# Side-chain swaps in a minibinder against McbR

The target was the HTH-type transcriptional regulator McbR: MNPPPTQSKKRGSLSAKVEVQVREQILSKQLAAGSVVRPEDVGRELGVSQTPAREALQTLKSEGFLTTKPGVGFVVASLTAQDIRDIFSAHALVAGEIASRAVSNSSEEQVNELEAVHFELLAAAKRHDWQSVEERNHAFHRQITHMANSPKLAHILGIISRYVPRSFYSSVGGWVDASAHDHEAITAAFREQDSAKARAAMATHMTNAGELLAESFARRAD

The starting minibinder was: SDDELSKDDLIYMAFFMSFFMSWNEDAYLDSLGLDEEEKEEMRKFFSKNRRKFYKYVDKELKKE

Folding the sequences together gives this model.
Amino acid sequence: MNPPPTQSKKRGSLSAKVEVQVREQILSKQLAAGSVVRPEDVGRELGVSQTPAREALQTLKSEGFLTTKPGVGFVVASLTAQDIRDIFSAHALVAGEIASRAVSNSSEEQVNELEAVHFELLAAAKRHDWQSVEERNHAFHRQITHMANSPKLAHILGIISRYVPRSFYSSVGGWVDASAHDHEAITAAFREQDSAKARAAMATHMTNAGELLAESFARRAD
Amino acid sequence: SDDELSKDDLIYMAFFMSFFMSWNEDAYLDSLGLDEEEKEEMRKFFSKNRRKFYKYVDKELKKE
Repeated sequence: MNPPPTQSKKRGSLSAKVEVQVREQILSKQLAAGSVVRPEDVGRELGVSQTPAREALQTLKSEGFLTTKPGVGFVVASLTAQDIRDIFSAHALVAGEIASRAVSNSSEEQVNELEAVHFELLAAAKRHDWQSVEERNHAFHRQITHMANSPKLAHILGIISRYVPRSFYSSVGGWVDASAHDHEAITAAFREQDSAKARAAMATHMTNAGELLAESFARRAD
Repeated sequence: SDDELSKDDLIYMAFFMSFFMSWNEDAYLDSLGLDEEEKEEMRKFFSKNRRKFYKYVDKELKKE
């Protein structure tokens, strides 16, 4: 007799694993709009039981990634380039508010440290050290979120981030607006203690990324 | 529109991936109610394809 699987006591983490995997399949168009998604098939594919798989699909339905059809089950919802633009409009509003509050709460020492991280990021980018760019960008964002001291806004931003396509940016030939310019504008707003400028610069950063991703997403055939 | 990518295009794409996607990914993972070990596992899952692309860019940039 096989012992029951030794797994974490966190059914939520198994459901989160399924959510992440299926959401990425939908956003990458590996699961095309109109496709039927069954808990038993997902569970088999991902090595989880049907219960956390079904819970994940209910969550994806509540998020608008899936719909239900009577007699059929879960069906992949349509996602358009305009939907991506709308998501990034929400991103821009929330991230802009976080940046504005971060400026209002910042000390001179915190602004100096943020500026140092910005220069470290530019140096890494100059050397094409992409892993260091990731690490410095993470530090930049974490410092802004910390200064904003608004954990529910940070959580909401995380929820919105679930809708961001992650596999299409490589097909944006002919244009990439380097976010180093956006970082410079954000950093300057902190130096100037200008909350409105920080809000606008962060919002512009999100809107530019959203337009790029929306265009890439539209070019990918279903 | 031309499918050939210049070295500058590759640099811009790698910068976009490293800069924007890493930040957005952290916010996403933080929202899932997971412990740090679980989040790290998912970071590794997301970063694998980015690492492959960075290696590809590095090779292309070194060509004469």

All structures and binding effects described here were predicted by computation, and none was measured.

## Asp30Asn + Asp35Tyr

Predicted binding to McbR after Asp30Asn + Asp35Tyr was sharply reduced, so the starting design remained the parent, the best design so far and the basis for the next trial. Neither binder aspartate, in helix 2 and the following loop, had held a steady contact with the target. The variant could not be placed reliably on McbR, and the contacts left the loss unexplained.

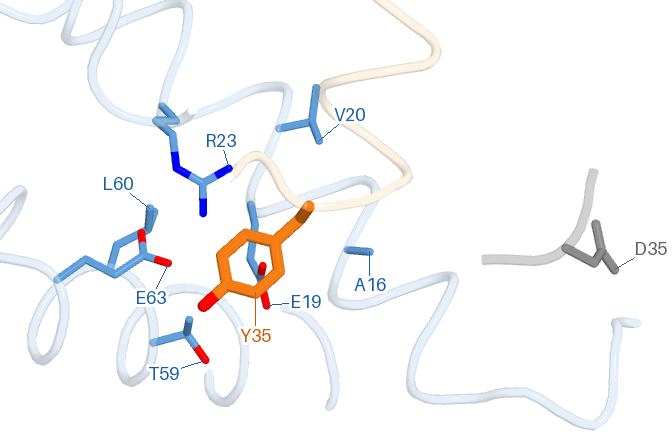
Asp35Tyr, overlaid on the parent's pose near McbR Glu19, Arg23 and Glu63, with the old side chain gray, the new one orange and target residues blue. Throughout, dashed lines are the polar contacts of just the one model drawn; the text counts only contacts that most of the models share.

## Phe19Asp + Trp23Phe

Relative to the parent, Phe19Asp + Trp23Phe raised predicted affinity, and both swaps were carried forward. In binder helix 1, Phe19 had rested against McbR Leu121, Asn137, His183 and His205; aspartate stayed beside Asn137 and hydrogen-bonded to His141 and His205. In the adjoining binder loop, Phe23 kept the tryptophan's contacts with McbR His141, Leu157 and Met206 and added His91 and Ala95. The smaller ring may have fitted this pocket better, although neither swap was tested alone.

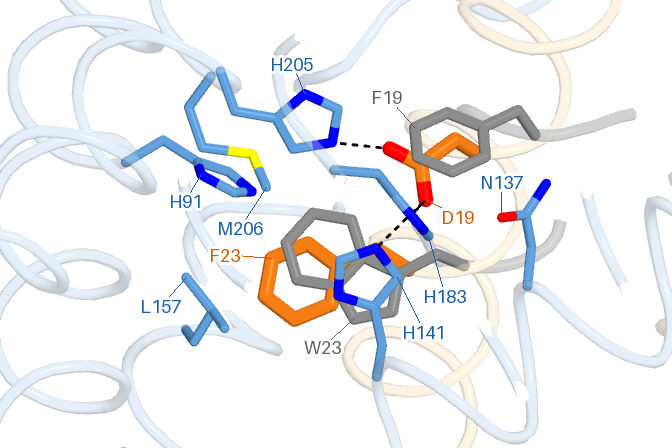
Phe19Asp + Trp23Phe among McbR His91, Asn137, His141, His205 and Met206.

## Asp8Trp + Phe45Asn

The Asp8Trp + Phe45Asn swaps compromised modelled affinity and were discarded. Tryptophan in binder helix 1 leaned on McbR Lys126, which the aspartate had only grazed. In helix 3, however, Phe45 had covered McbR Val20, Gln21 and Glu24, and the small, polar asparagine made no lasting contact. Losing that aromatic cover probably outweighed any gain.

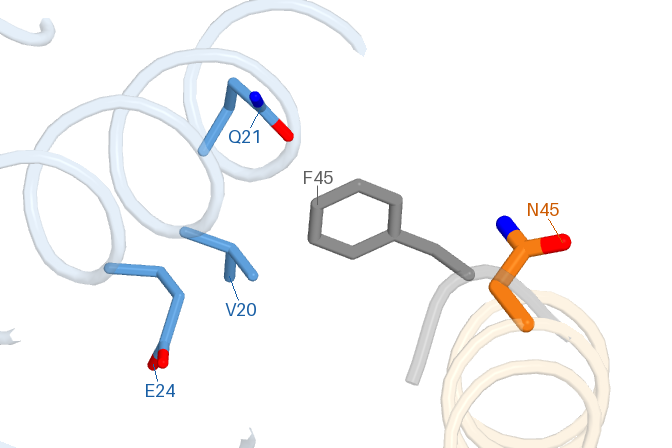
Phe45Asn beside McbR Val20, Gln21 and Glu24.

## Ser31Trp + Phe45Ser

Computed binding after Ser31Trp + Phe45Ser was weaker, and the parent stood. Ser31, in binder helix 2, had hydrogen-bonded to McbR Arg162; tryptophan spread over His155, Gly158, Ile159 and Arg162 but gave up that bonding. Serine at binder position 45 lost hold of the target just as asparagine had, again suggesting a need for a large nonpolar group there.

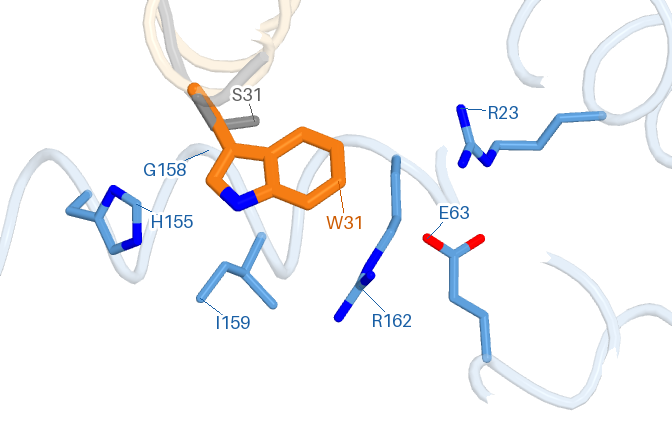
Ser31Trp near McbR His155, Gly158, Ile159 and Arg162.

## Tyr12Gln + Phe15Ile

With the parent as the baseline, Tyr12Gln + Phe15Ile increased predicted affinity, and this variant became the new parent. Both positions lay in binder helix 1. Glutamine met McbR His181 where tyrosine had met Ala180, while isoleucine kept the contact with McbR Leu121 and exchanged His183 for Ala125. A branched aliphatic side chain plausibly suited this leucine and alanine surface, but either swap could have supplied the gain.

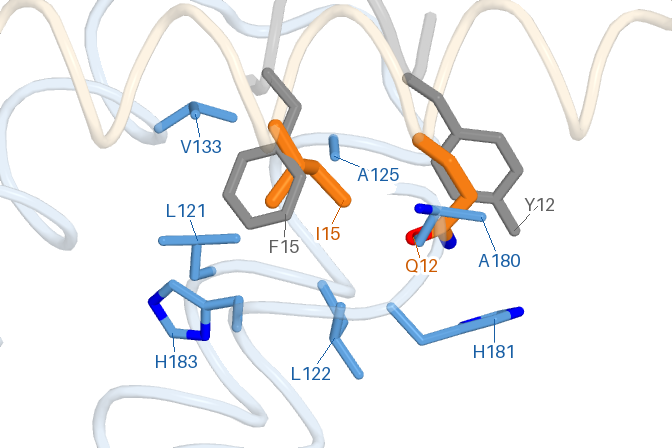
Tyr12Gln + Phe15Ile with McbR Leu121, Ala125, Ala180 and His181.

## Met13Ala + Tyr56Asp

The Met13Ala + Tyr56Asp swaps boosted computed affinity and both passed into the parent. Met13, in binder helix 1, had merely brushed McbR Val172, whereas alanine sat against Val176. In helix 3, Asp56 hydrogen-bonded to McbR Tyr169, replacing a tyrosine that had no consistent partner. A closer fit around the methyl group, the new polar contact, or both may have helped.

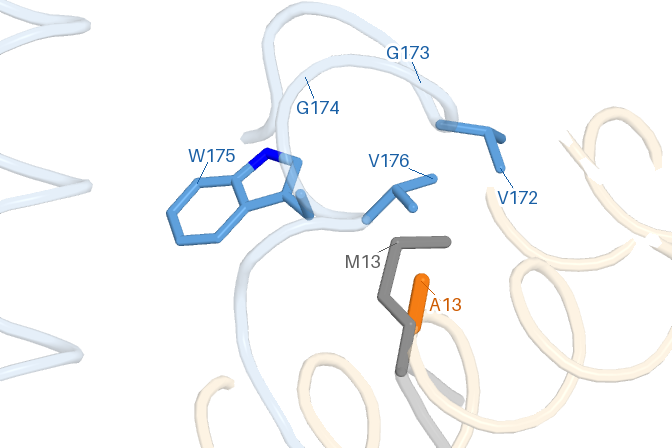
Met13Ala beside McbR Val172, Trp175 and Val176.

## Tyr54Ser + Val57Asp

Predicted binding after Tyr54Ser + Val57Asp fell steeply, and neither swap was kept. From binder helix 3, Tyr54 had lain against McbR Trp130 and Glu134, and Val57 against Trp130 and Val172. Serine scarcely reached McbR Ser170, and aspartate met Ser171 instead. Both positions thus left Trp130, whose broad indole ring was probably poorly served by short polar side chains.

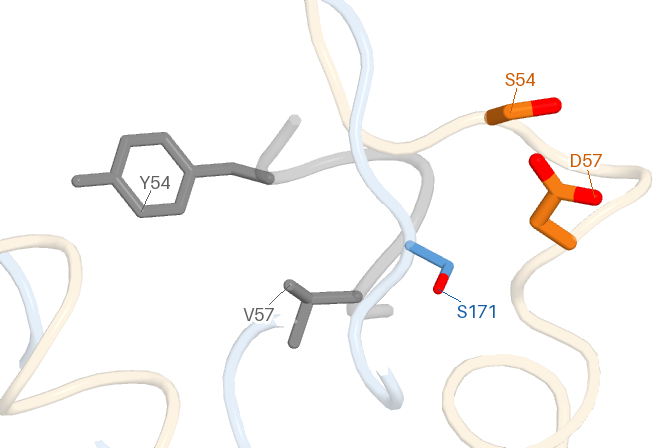
Tyr54Ser + Val57Asp near McbR Ser171, with the parent overlaid on the variant's pose.

## Tyr28Arg + Lys52Glu

Compared with the parent, Tyr28Arg + Lys52Glu greatly lowered modelled affinity and was dropped. Tyr28, in binder helix 2, had contacted McbR Val20, Arg23, Ser161 and Arg162, with a hydrogen bond to Arg23. Arginine retained only Arg162 and brought a positive charge to an already basic patch. Binder Glu52 still engaged McbR Tyr169, as the lysine had, making position 28 the likelier cause.

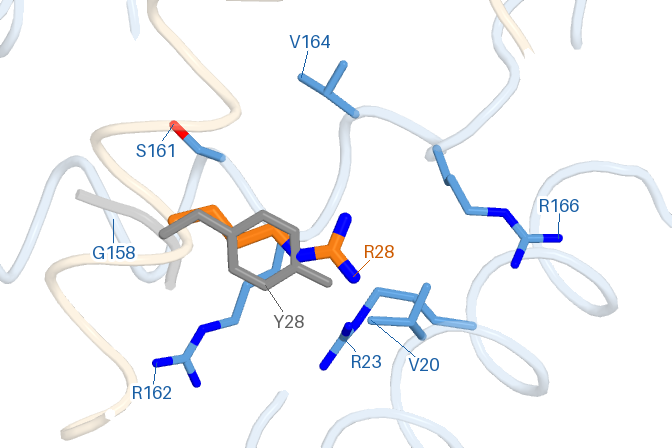
Tyr28Arg among McbR Val20, Arg23, Ser161 and Arg162.

## Asp19Ser + Phe46Met

The Asp19Ser + Phe46Met swaps left predicted affinity about the same, and the parent was retained. Serine at binder position 19 preserved hydrogen bonding to McbR His141 and His205, though not His183. In helix 3, methionine took over the phenylalanine's contacts with McbR Val20 and Arg166. Neither the charge at 19 nor the ring at 46 appeared essential.

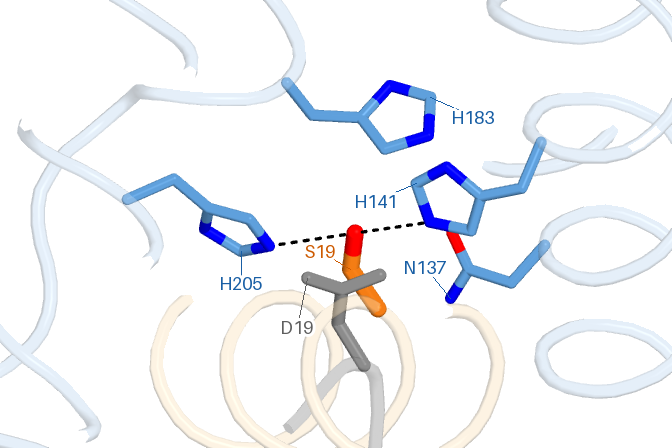
Asp19Ser with McbR Asn137, His141, His183 and His205.

## Phe16Asn + Asp19Pro

Computed binding after Phe16Asn + Asp19Pro was far weaker, and the pair was rejected. Binder Phe16 had nestled among McbR Trp175, Ala178, His205, Ala209 and Leu212; asparagine instead touched Ser179 and hydrogen-bonded to the Trp175 backbone. Proline could not maintain the aspartate's bonds to the target histidines and, lacking a backbone amide hydrogen, may also have distorted helix 1. Such distortion could not be separated from the lost hydrophobic packing.

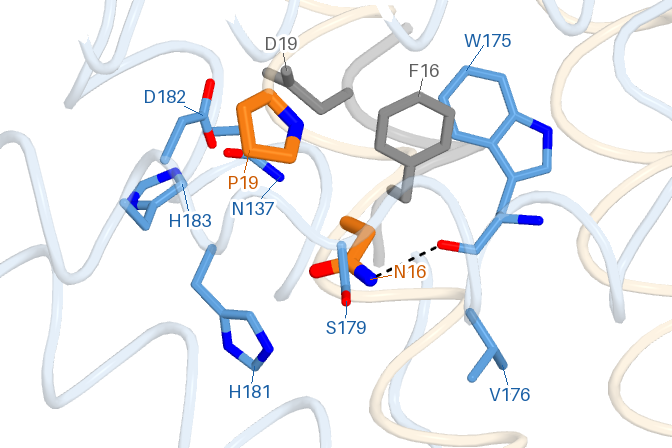
Phe16Asn + Asp19Pro near McbR Asn137, Trp175, Ser179 and His183.

## Glu25Tyr + Glu41Gln

Against the parent, Glu25Tyr + Glu41Gln lowered expected affinity and was set aside. Glu25, in binder helix 2, had rested on McbR His138, while tyrosine only skimmed Arg166. In helix 3, neutral glutamine forfeited the salt bridge from Glu41 to McbR Lys17. Each swap removed a contact and a negative charge, and this trial alone could not apportion the loss.

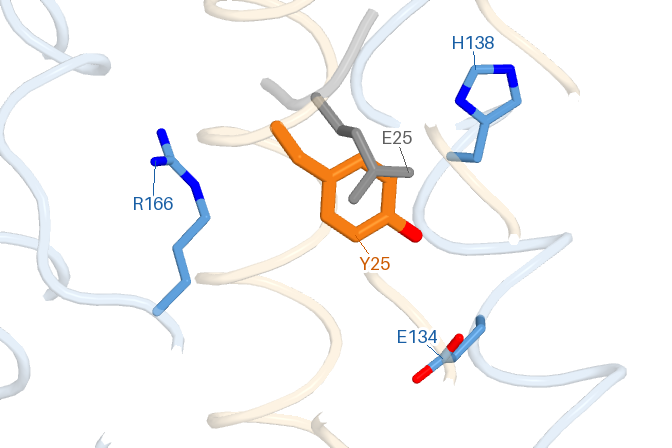
Glu25Tyr near McbR Glu134, His138 and Arg166.

## Phe23Met + Val57Tyr

The Phe23Met + Val57Tyr swaps weakened predicted affinity and were not adopted. Methionine in the binder loop kept McbR His141, Met202 and Met206 but lost His91 and a backbone hydrogen bond with Arg166. Binder Tyr57 stayed on McbR Trp130 but no longer reached Val172. Shape, beyond hydrophobic character, seemed to matter at one or both sites.

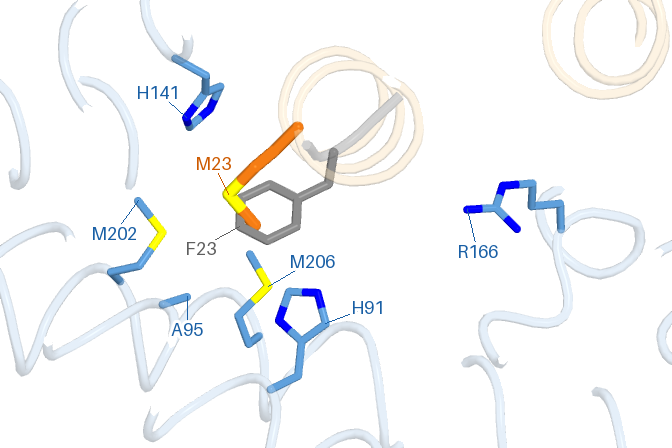
Phe23Met among McbR His91, His141, Arg166, Met202 and Met206.

## Asp9Ser + Glu41Lys

Modelled binding after Asp9Ser + Glu41Lys was essentially unchanged, so the parent stayed. Serine in binder helix 1 loosened the contact with McbR Val176, and lysine abolished the salt bridge to McbR Lys17. Tolerance of this charge reversal suggested that the bridge was dispensable, and pointed to Glu25Tyr as the more probable liability in Glu25Tyr + Glu41Gln.

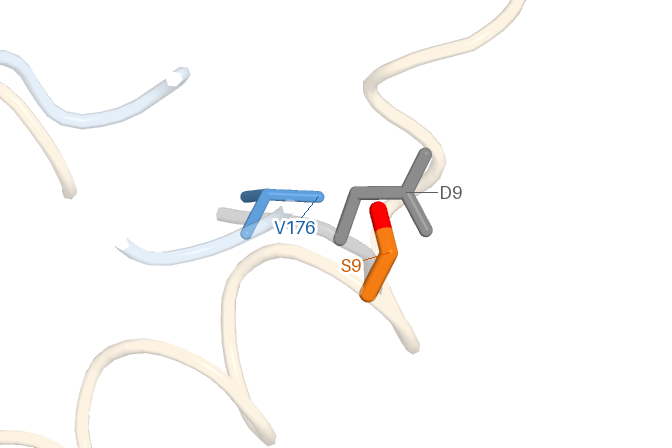
Asp9Ser beside McbR Val176.

## Asn24Ser + Phe46Val

Asn24Ser + Phe46Val held predicted affinity near the parent's level and was not carried forward. In the binder loop, serine traded the asparagine's contact with McbR Leu157 for a backbone hydrogen bond with Arg166. Binder Val46 touched McbR Glu24 in place of Val20 and Arg166. The new contacts may have offset the old, or neither position contributed much.

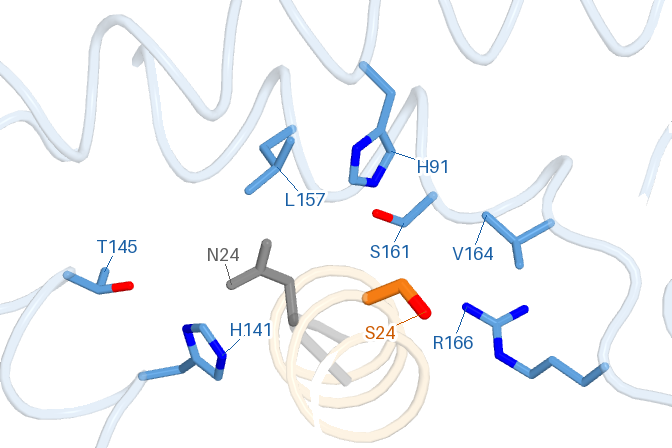
Asn24Ser near McbR Leu157, Ser161 and Arg166.

## Glu38Trp + Phe53Leu

The Glu38Trp + Phe53Leu swaps, both in binder helix 3, compromised computed affinity and were discarded. Tryptophan retained a hydrogen bond to McbR Ser13 and added contacts with Lys9, Leu14 and Lys17. Leucine kept McbR Val172 but exchanged Tyr169 for Trp175. Losing the aromatic pairing with Tyr169, or a negative charge near the target's lysines, may have cost more than the added surface returned.

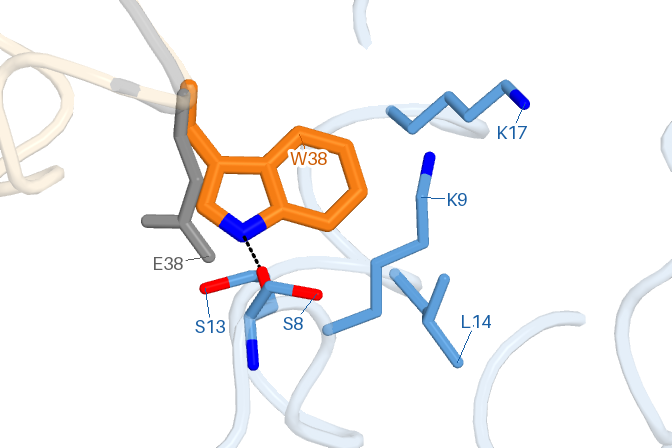
Glu38Trp with McbR Lys9, Ser13, Leu14 and Lys17.

## Asp19Phe + Met21Phe

Predicted binding after Asp19Phe + Met21Phe was much as before, and the parent was kept. Restoring binder Phe19 replaced hydrogen bonding with broad packing that included McbR Phe140, Ile186 and Met202. Binder Phe21 lost a backbone hydrogen bond with McbR Arg166 but reached Trp175 and Leu213. Position 19 apparently accepted either chemistry, hinting that Trp23Phe had driven their earlier joint gain, although compensation by Phe21 remained possible.

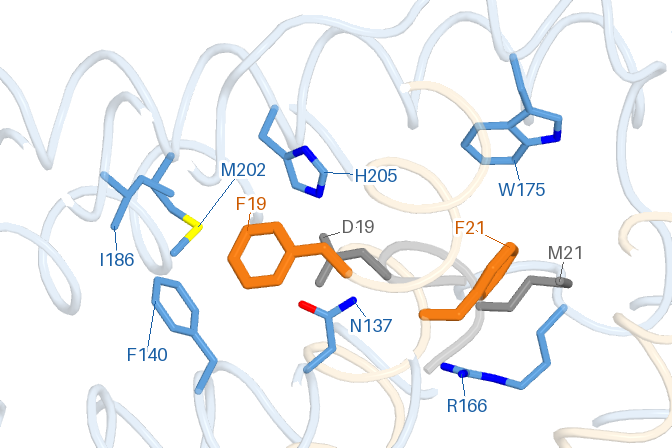
Asp19Phe + Met21Phe among McbR Phe140, Arg166, Trp175, Ile186 and Met202.

## Met21Ile + Ser22Phe

Relative to the parent, Met21Ile + Ser22Phe lowered predicted affinity severely and was rejected. At the end of binder helix 1, isoleucine met McbR Tyr169 but abandoned the methionine's contacts with Arg166 and Ser167. Binder Ser22 had sat lightly against the target, whereas phenylalanine lay on McbR Glu134 and His138. A bulky ring on this polar surface, or β-branching next to it, may have disturbed the fit.

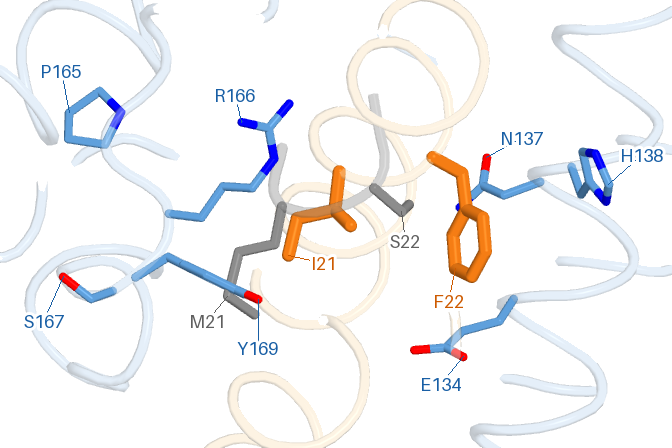
Met21Ile + Ser22Phe near McbR Glu134, His138, Arg166 and Tyr169.

## The resulting design

The best design overall was: SDDELSKDDLIQAAIFMSDFMSFNEDAYLDSLGLDEEEKEEMRKFFSKNRRKFYKDVDKELKKE

It carried Tyr12Gln + Met13Ala + Phe15Ile + Phe19Asp + Trp23Phe + Tyr56Asp and was predicted to bind far better than the starting design, with a confidently modelled interface.

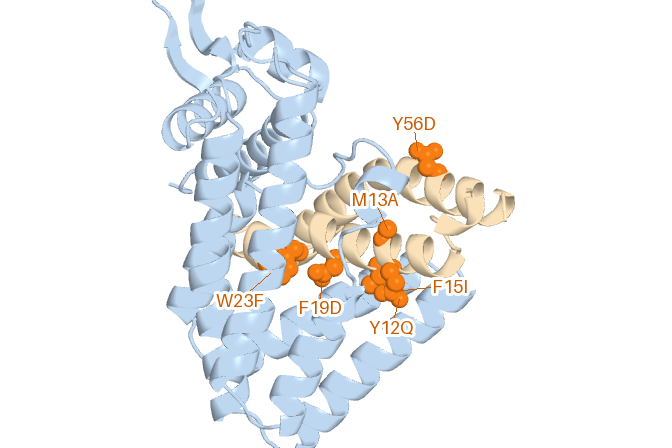
The final complex, with McbR pale blue, the binder pale orange and side chains that differ from the start as orange spheres.

## What McbR asked of a binder

Because swaps came in pairs, preferences at single positions remained inferences. In binder helix 1 and its loop, the predictions favored phenylalanine at 16, against McbR Trp175 and Ala209, and at 23, against His91, His141 and Met206. They also favored smaller residues at binder positions 12, 13 and 15, namely glutamine, alanine and isoleucine. In helix 2, they favored Tyr28 and Ser31 for hydrogen bonding to McbR Arg23 and Arg162, and probably Glu25 beside McbR His138. In helix 3, they favored Phe45 over McbR Gln21 and Glu24, Tyr54 and Val57 around McbR Trp130, and Phe53 and Asp56 beside McbR Tyr169.

Binder positions 9, 24, 41 and 46 appeared permissive, and 19 accommodated aspartate, serine or phenylalanine. The predictions argued against short polar replacements for the hydrophobic anchors, arginine at 28, proline at 19, isoleucine at 21 combined with a bulky residue at 22, and replacing Asp30 and Asp35 together, even though neither aspartate had steadily touched the target.